Nanobody variants against a BioF2-like acetyltransferase domain-containing protein

The target is a BioF2-like acetyltransferase domain-containing protein from Nitrobacteraceae.

Target sequence: MPSGKIAEILCGEIVTLARSCRAQLIVLKEFPARYRPVLDCFVRRGFARAPSMPMTALNIEHDDFDAYMQNALPRSARWQLRKKFKATDGEAIALTVTDDARDAVDEIYPLYLQVFDRSKFRFEKLTADYLRRLGSDMKDKVRFFIWRRGGKVIAFSLCMVEGDSLFWEYVGLDYGVALDLHLYYYTIRDMMNWAIANGYRWLRSTGLSYEPKFRMRHDLDPLDLYVRLRSPLPNAIFRLLLPWIVPARYDKTLRKFANYREVW

Starting nanobody, numbered sequentially along the chain: QVQLVESGGGLVQAGGSLRLSCAASGFTSGIRLMNWFRRAPGKEREFVAAIFPKSGLIFYTDSVQGRFTISRDHAKNTVSLQMNSLRPEDTAVYYCAAGASLRRRRYEYWGQGTRVTVSA

Folding the sequences together gives this model.
């Protein structure tokens, strides 16, 4: 069955379900922009399409992270990163990548909380049990990156793998040492090199920390919402207003990205 | 014509050791990355070990960490995998893979594989 036909059926069923539940609002969220042609049927059925905060993506076109810095970054950015890494490369930091972090959860979860507690957007908080279950329930998809210095965990990343992409989902940092050791960038370097070694072509990440990703020449990977109010007149007004109230319109960093227009 | 030739596979008892070698020839633009993968019967191919030619950075899959050692000889375009403390679950066909193109990060060249069997 063609995907456009499936989308038409789903659109009709979702509207019918919302009526039976007396729902005032329907929100379908987090659709990659490549689905816009297929999901246009929702727009024809009165849904407003609006951007959510986009993901980011980096196409890994170089042999290692150093080649990436040499060929893709401006000289000043390249020099600053090399200076940071020179300082950190003198430390005895060991990386382990595993699909099962159950034995390490008690060490990595506090680092997750350090990043979470510093975030402006504290909408979803993972539990330690969630991290334990990923290793048993999703071994083929999950990759835990764990950095240790002197046996102590100082950083971790939770990643997922799918197709040719490494998805950077969550990060934990020991802020007692993170700034001095430049762990945010150090972890990105190691993840990129790991992705290269494993044959991945894309590093994709969630819609946070856009400024470092812009400076590192990431592109936006847009996501869409489809929203419809039950009442036709309020919905018509909402459709006219929505493009002007979405947060992505007012984020100054997003506007710097070359493909910002694709968000819309 | 680009060739990757694996050698050193065989039958070994659990707890034993093997040394795999991969020799590369026919590369006109030089070899950028030479790594080891393996495929166990009925399973998809998995990454085993990598060594980066310039930085010397090394990665291992979790199940072989501390038991396997990858090394490289730039002069001979050779990558070796020393496999110690072998377990029955290490039984697989081991493949050498290489990428030579600046535009490609995928492994575009593969050897025919060398079989490693670890008996209990």
């Amino acid at each position: 069955m063609p995907s456009g036909k499936i989308a038409e059926i789903l659109c009709g069923e979702i509207v019918t379900l919302a009526r039976s539940c007396r729902a005032q609002l329907i929100v379908l969220k987090e659709f990659p922009a490549r689905y816009r042609p297929v999901l246009d049927c929702f727009v024809r059925r009165g849904f407003a399409r609006a951007p959510s905060m986009p993901m980011t993506a980096l196409n890994i076109e170089h042999d290692d992270f150093d080649a990436y810095m040499q060929n893709a970054l401006p000289r000043s950015a390249r020099w600053q990163l090399r200076k940071k890494f020179k300082a950190t490369d003198g430390e005895a930091i060991a990386l382990t990548v595993t699909d099962d972090a159950r034995d390490a959860v008690d060490e990595i979860y506090p680092l997750y909380l350090q990043v979470f507690d510093r975030s402006k957007f504290r909408f979803e908080k993972l539990t330690a049990d969630y991290l334990r279950r990923l290793g048993s329930d999703m071994k083929d998809k999950v990759r835990f990156f764990i950095w240790r210095r002197g046996g102590k965990v100082i950083a971790f990343s939770l990643c997922m793998v799918e197709g040719d992409s490494l998805f950077w989902e969550y990060v934990g940092l020991d802020y007692g040492v993170a700034l001095d050791l430049h762990l945010y960038y150090y972890t990105i370097r190691d993840m990129m090199n790991w992705a290269i070694a494993n044959g991945y072509r894309w590093l994709r990440s969630t819609g946070l920390s856009y400024e470092p990703k812009f400076r590192m020449r990431h592109d936006l990977d847009p996501l869409d919402l489809y929203v419809r109010l039950r009442s036709p007149l309020p919905n018509a007004i909402f459709r006219l207003l929505l493009p002007w109230i979405v947060p992505a319109r007012y984020d100054k960093t997003l506007r710097k990205f070359a493909n910002y227009r694709e968000v819309w | 014509q680009v060739q990757l030739v694996e050698s050193g596979g065989g039958l070994v008892q659990a707890g034993g050791s093997l040394r795999l070698s991969c020799a590369a020839s026919g590369f006109t633009s030089g070899i950028r990355l030479m790594n080891w993968f393996r495929r166990a019967p009925g399973k998809e191919r998995e990454f085993v070990a990598a060594i980066f030619p310039k930085s010397g950075l090394i990665f291992y899959t979790d199940s072989v960490q501390g038991r396997f050692t990858i090394s490289r000889d730039h002069a001979k375009n050779t990558v070796s995998l020393q496999m110690n403390s072998l377990r029955p679950e290490d039984t697989a066909v081991y493949y050498c893979a290489a990428g030579a193109s600046l535009r490609r990060r995928r492994y575009e060249y593969w050897g025919q594989g060398t079989r490693v069997t670890v008996s209990a």

All structures and binding effects here are computed predictions, and experiments could show something different.

Q: The first step is Y107F in CDR3. The binder's Tyr107 lies against target Ala197 and Gly199 and hydrogen-bonds to the Ala197 backbone. What does removing its hydroxyl do?

A: The variant ranks better and becomes the parent, the design on which further mutations are made. Phe107 keeps both packing contacts, suggesting that the ring matters more than the hydrogen bond, though this does not explain the gain.

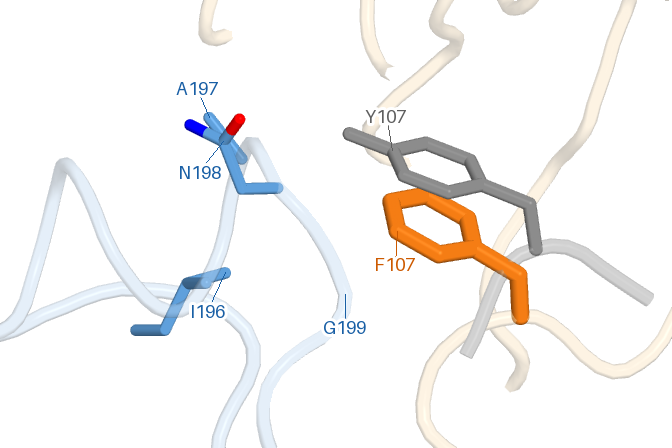
Y107F near target Ala197 and Gly199, with the old side chain gray, the new one orange and target residues blue. Each close-up shows one of several predicted models, with close polar atoms joined by dashes; the description keeps to bonds found in a majority of the models.

Q: F52H/K54N/L57Y/F59Y alters CDR2. Binder Phe52, Leu57 and Phe59 together cover target Asp64 and the helix residues Asn193, Trp194, Ile196 and Ala197, while Lys54 forms a salt bridge with target Asp66. How does this variant fare?

A: It comes out far behind in the prediction, with no reliable placement on the target. More polar rings may suit this helix face poorly, but no single mutation can be blamed.

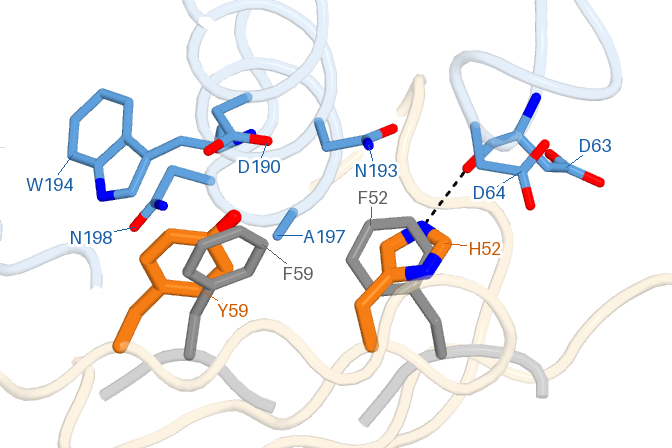
F52H and F59Y with target Asp64, Asn193, Trp194 and Ala197.

Q: F52Y/K54L/L57V/R106F changes three of those CDR2 residues plus Arg106 in CDR3. That arginine hydrogen-bonds to the target backbone at Ile60 and His62 and touches Ile60, Ile196 and Gly199. What follows?

A: The set is predicted to impair binding severely, and no convincing complex emerges. Losing both the Lys54 salt bridge and the arginine's hydrogen bonds is a plausible cause.

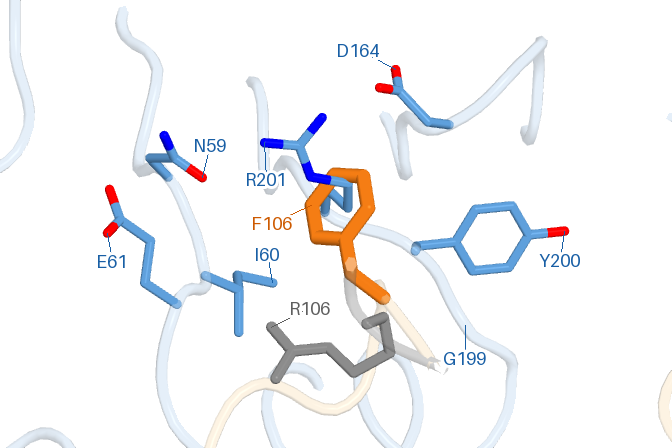
R106F overlaid on the parent's pose, near target Ile60, Gly199 and Arg201.

Q: In L33V/L102K/F107Y/E108T, CDR1's Leu33 starts out against target Ile196. In CDR3, Leu102 meets target His62, Phe107 meets target Ala197 and Gly199, and Glu108 has no lasting contact. Where does this combination rank?

A: It ranks far worse, and its binding position is uncertain. Shortening Leu33 and putting a charge at 102 may weaken two nonpolar contacts, although the effects cannot be separated.

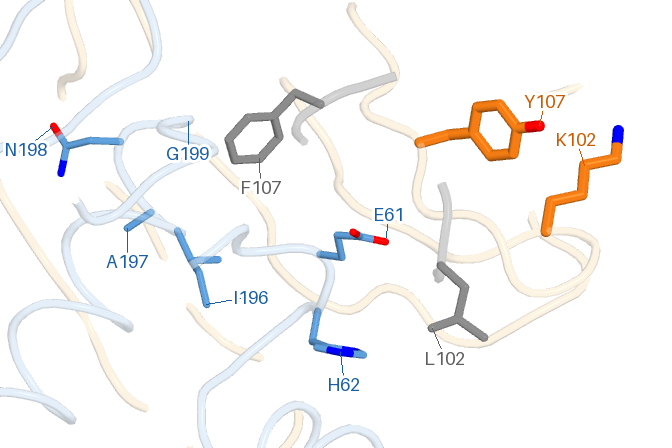
L102K and F107Y overlaid on the parent's pose, near target His62, Ala197 and Gly199.

Q: A100G/S101F/L102T/R104G lies entirely in CDR3. Ala100 and Ser101 have no stable partners, Leu102 touches target His62, and Arg104 grazes target Arg201. What is the effect?

A: This is expected to be a stronger binder, and it becomes the parent. The backbones of Gly100 and Gly104 hydrogen-bond to target Asp63 and Arg201 respectively, Phe101 rests on target Glu61, and Thr102 makes no consistent contact. Removing a positive charge near Arg201 may help, but the credit belongs to the group.

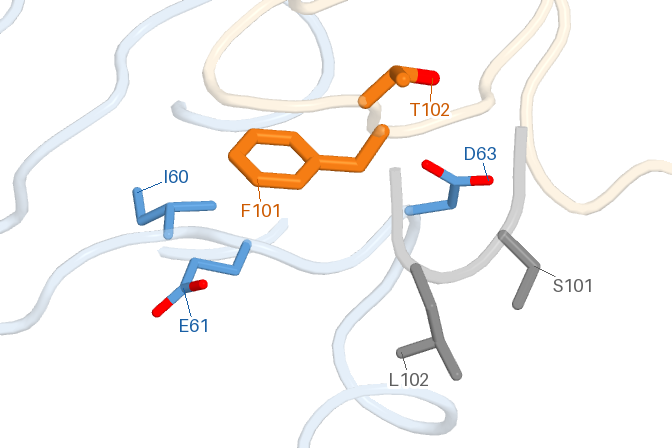
L102T and S101F near target Ile60, Glu61 and Asp63, with the old binder superposed on the new pose.

Q: What about F52Y/G99E/R106A/F107D? Binder Phe52 now touches target Asp64, Asn193 and Ala197. In CDR3, Gly99 brushes target Asp63, Arg106 bonds to the target's Ile60 and His62 backbone, and Phe107 sits on target Ala197.

A: The variant ranks worse. It docks differently, with Tyr52 hydrogen-bonding to target Arg143 and Tyr200, Ala106 against target Asp164, Glu99 skimming target Lys141 and Gly163, and Asp107 disengaged. Stripping away the CDR3 contacts while adding acids near an acidic loop probably disfavors the original site.

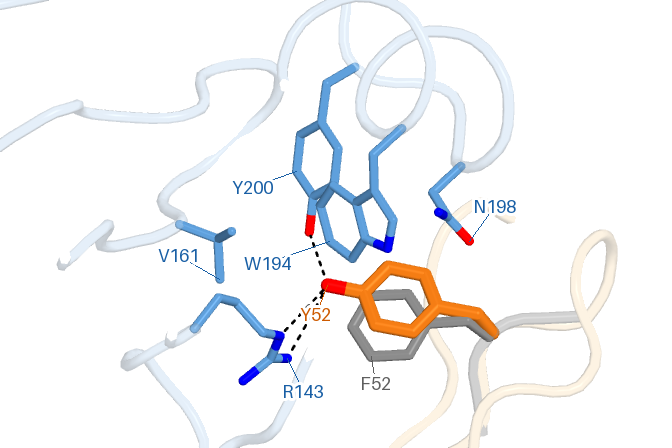
F52Y near target Arg143, Trp194 and Tyr200, with the old binder superposed on the new pose.

Q: R106E alone reverses the charge of the binder residue that bonds to the target's Ile60 and His62 backbone and leans on Gly199. How does it compare?

A: It is predicted to impair binding. Glu106 only grazes Gly199, and a new contact between binder Phe101 and target Arg201 does not compensate. The likely reason is that arginine can donate hydrogen bonds to backbone carbonyls, whereas glutamate's side chain cannot.

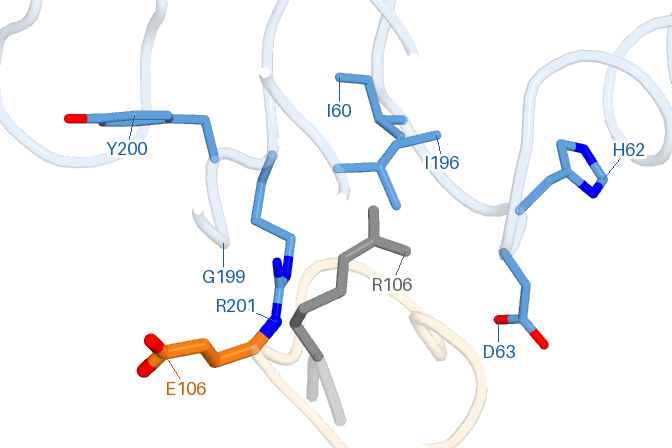
R106E with target Ile60, His62, Gly199 and Arg201.

Q: T102L restores leucine in CDR3, where Thr102 has no regular contact with the target. Does it matter?

A: The ranking is essentially unchanged, and the parent keeps threonine. Leu102 also finds no steady partner, so this loop arrangement seems to tolerate either residue.

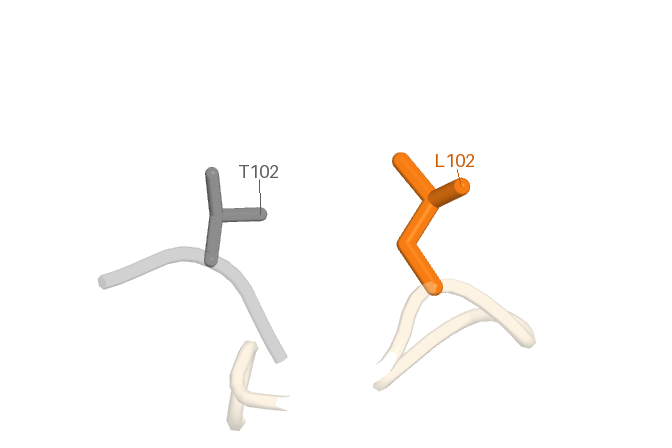
T102L with the old binder superposed on the new pose and no target residue near enough to draw.

Q: G100V/T102L/F107Y combines that mutation with two others in CDR3. Gly100 bonds through its backbone to target Asp63, and Phe107 touches target Ala197. What happens?

A: A much weaker binder is expected. None of the three new residues holds a target contact, although binder Arg32 gains a salt bridge to target Asp63 and Arg106 a bond to the target's Ile196 backbone. Together the mutations may shift part of CDR3 away from the surface.

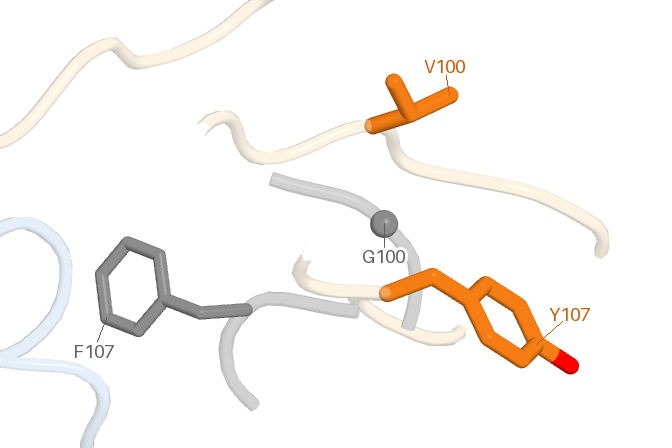
F107Y and G100V with the old binder superposed on the new pose and no target residue within drawing range.

Q: F52L swaps a ring for a branched aliphatic chain where CDR2 meets target Asp64, Asn193 and Ala197. How does leucine fare?

A: It comes out behind in the prediction. Leu52 reaches the same three residues, and binder Pro53 and Lys54 gain contacts with target Asp63 and Asp64 respectively. A broad, flat ring presumably fills this site better.

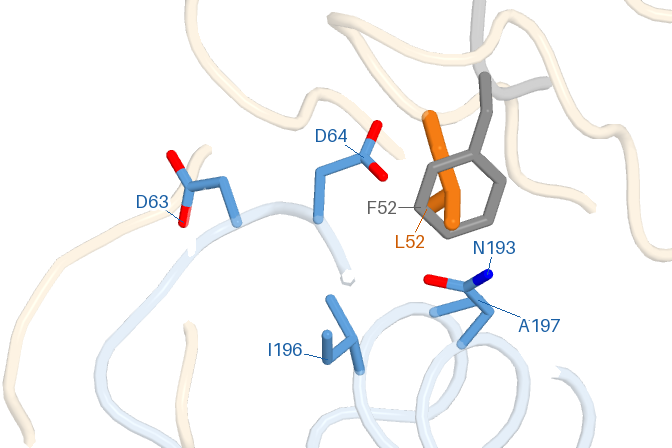
F52L with target Asp64, Asn193, Ile196 and Ala197.

Q: G99Q adds a polar side chain early in CDR3, where glycine only just reaches target Asp63. What is the result?

A: The mutant ranks worse. Gln99 makes only glancing contact with target Ile196 and Gly199. The loop may need glycine's small size or flexibility, but the contacts do not settle this.

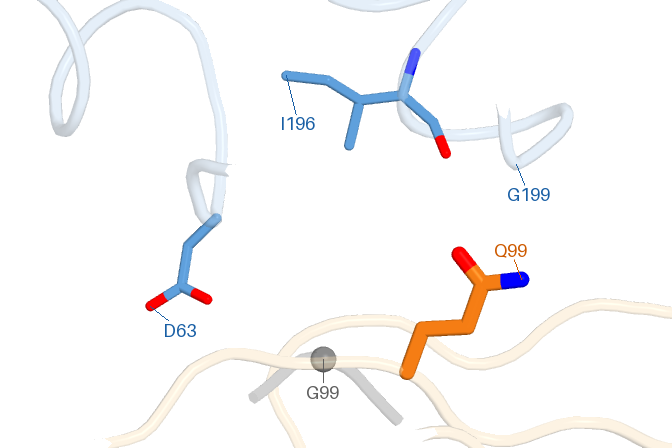
G99Q with target Asp63, Ile196 and Gly199.

Q: R32S/F101I/F107I spans CDR1 and CDR3. Arg32 forms salt bridges with target Asp64 and Asp66 and touches Asp63 and Ala67, while Phe101 and Phe107 lie on target Glu61 and Ala197 respectively. How does this step turn out?

A: It is expected to give a weaker binder. Ser32 hydrogen-bonds to target Asp63, Ile101 brushes that same residue, and Ile107 has no stable partner. The lost salt bridges and lost ring packing could each contribute.

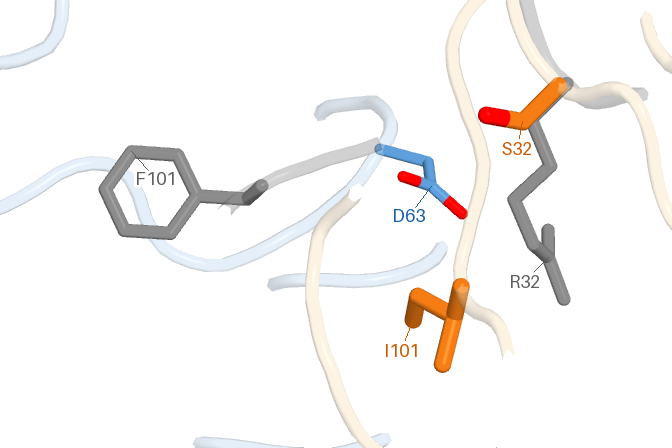
F101I and R32S near target Asp63, with the old binder superposed on the new pose.

Q: G100V/F101S/F107Y changes the CDR3 residues that bond to target Asp63, rest on Glu61 and touch Ala197, respectively. Where does it land?

A: It comes out ahead in the prediction and becomes the parent. Val100 and Ser101 make no lasting contacts, but Tyr107 bonds to the target's Ala197 backbone and lies against Ala197 and Gly199. Binder Thr102 gains a bond to the target's Glu61 backbone and Arg32 a salt bridge to target Asp63, while binder Asn35 loses its bond to Ala197.

The much lower-ranked G100V/T102L/F107Y variant differs only in having Phe101 and Leu102. The value of Val100 and Tyr107 therefore appears to depend on the rest of the loop.

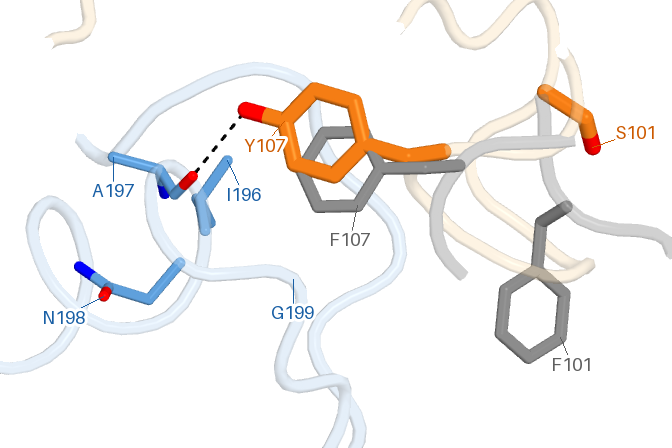
F107Y and F101S with target Ile196 through Gly199, the old binder superposed on the new pose.

Q: F52R puts a positive charge in CDR2, where Phe52 touches target Asp64, Asn193, Ile196 and Ala197. What does arginine do here?

A: It ranks far worse and is dropped, with no dependable bound arrangement. Despite the nearby aspartate, the site seems to favor a nonpolar ring against Ile196 and Ala197.

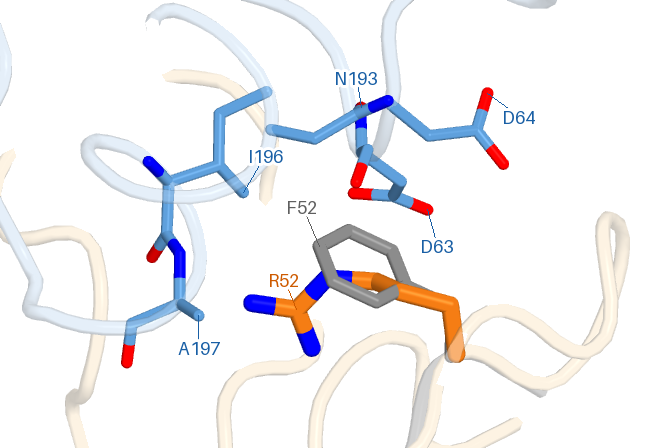
F52R with target Asp63, Asp64, Asn193, Ile196 and Ala197.

The best design overall is the one produced by G100V/F101S/F107Y. It differs from the start by A100V/L102T/R104G, ranks far better than the start, and has a confidently predicted interface.

Final sequence: QVQLVESGGGLVQAGGSLRLSCAASGFTSGIRLMNWFRRAPGKEREFVAAIFPKSGLIFYTDSVQGRFTISRDHAKNTVSLQMNSLRPEDTAVYYCAAGVSTRGRRYEYWGQGTRVTVSA

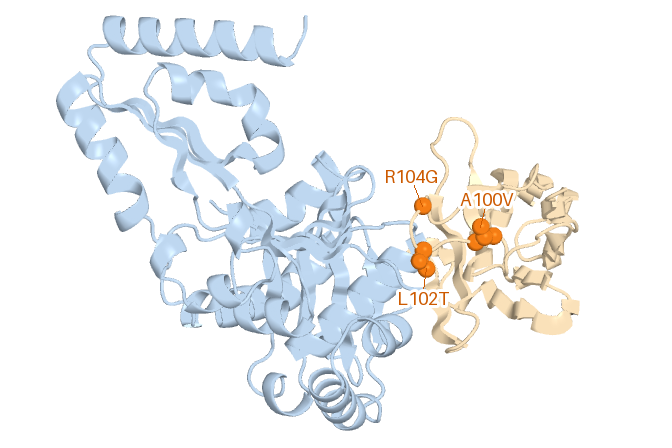
The whole final complex, with the target pale blue, the binder pale orange and side chains that differ from the start as orange spheres.

The predictions favor a binder that covers the target helix from Asn193 to Asn198 with nonpolar side chains: Leu33, Phe47, Ala50, Phe52, Leu57 and Phe59. They also favor an aromatic ring at binder position 107, either Phe or Tyr depending on the surrounding loop. Polar contacts hold the adjacent target loops, with binder Arg32 pairing with target Asp63, Arg106 and Thr102 bonding to the target backbone from Ile60 to His62, and the Gly104 backbone bonding to target Arg201.

Single mutations argue most directly for keeping the binder's Phe52, Gly99 and Arg106, and against leucine or arginine at 52, glutamine at 99 and glutamate at 106. Grouped mutations suggest, less firmly, avoiding a more polar CDR2 face, a nonaromatic residue at 107, and bulky residues at 101 and 102 alongside Val100 and Tyr107.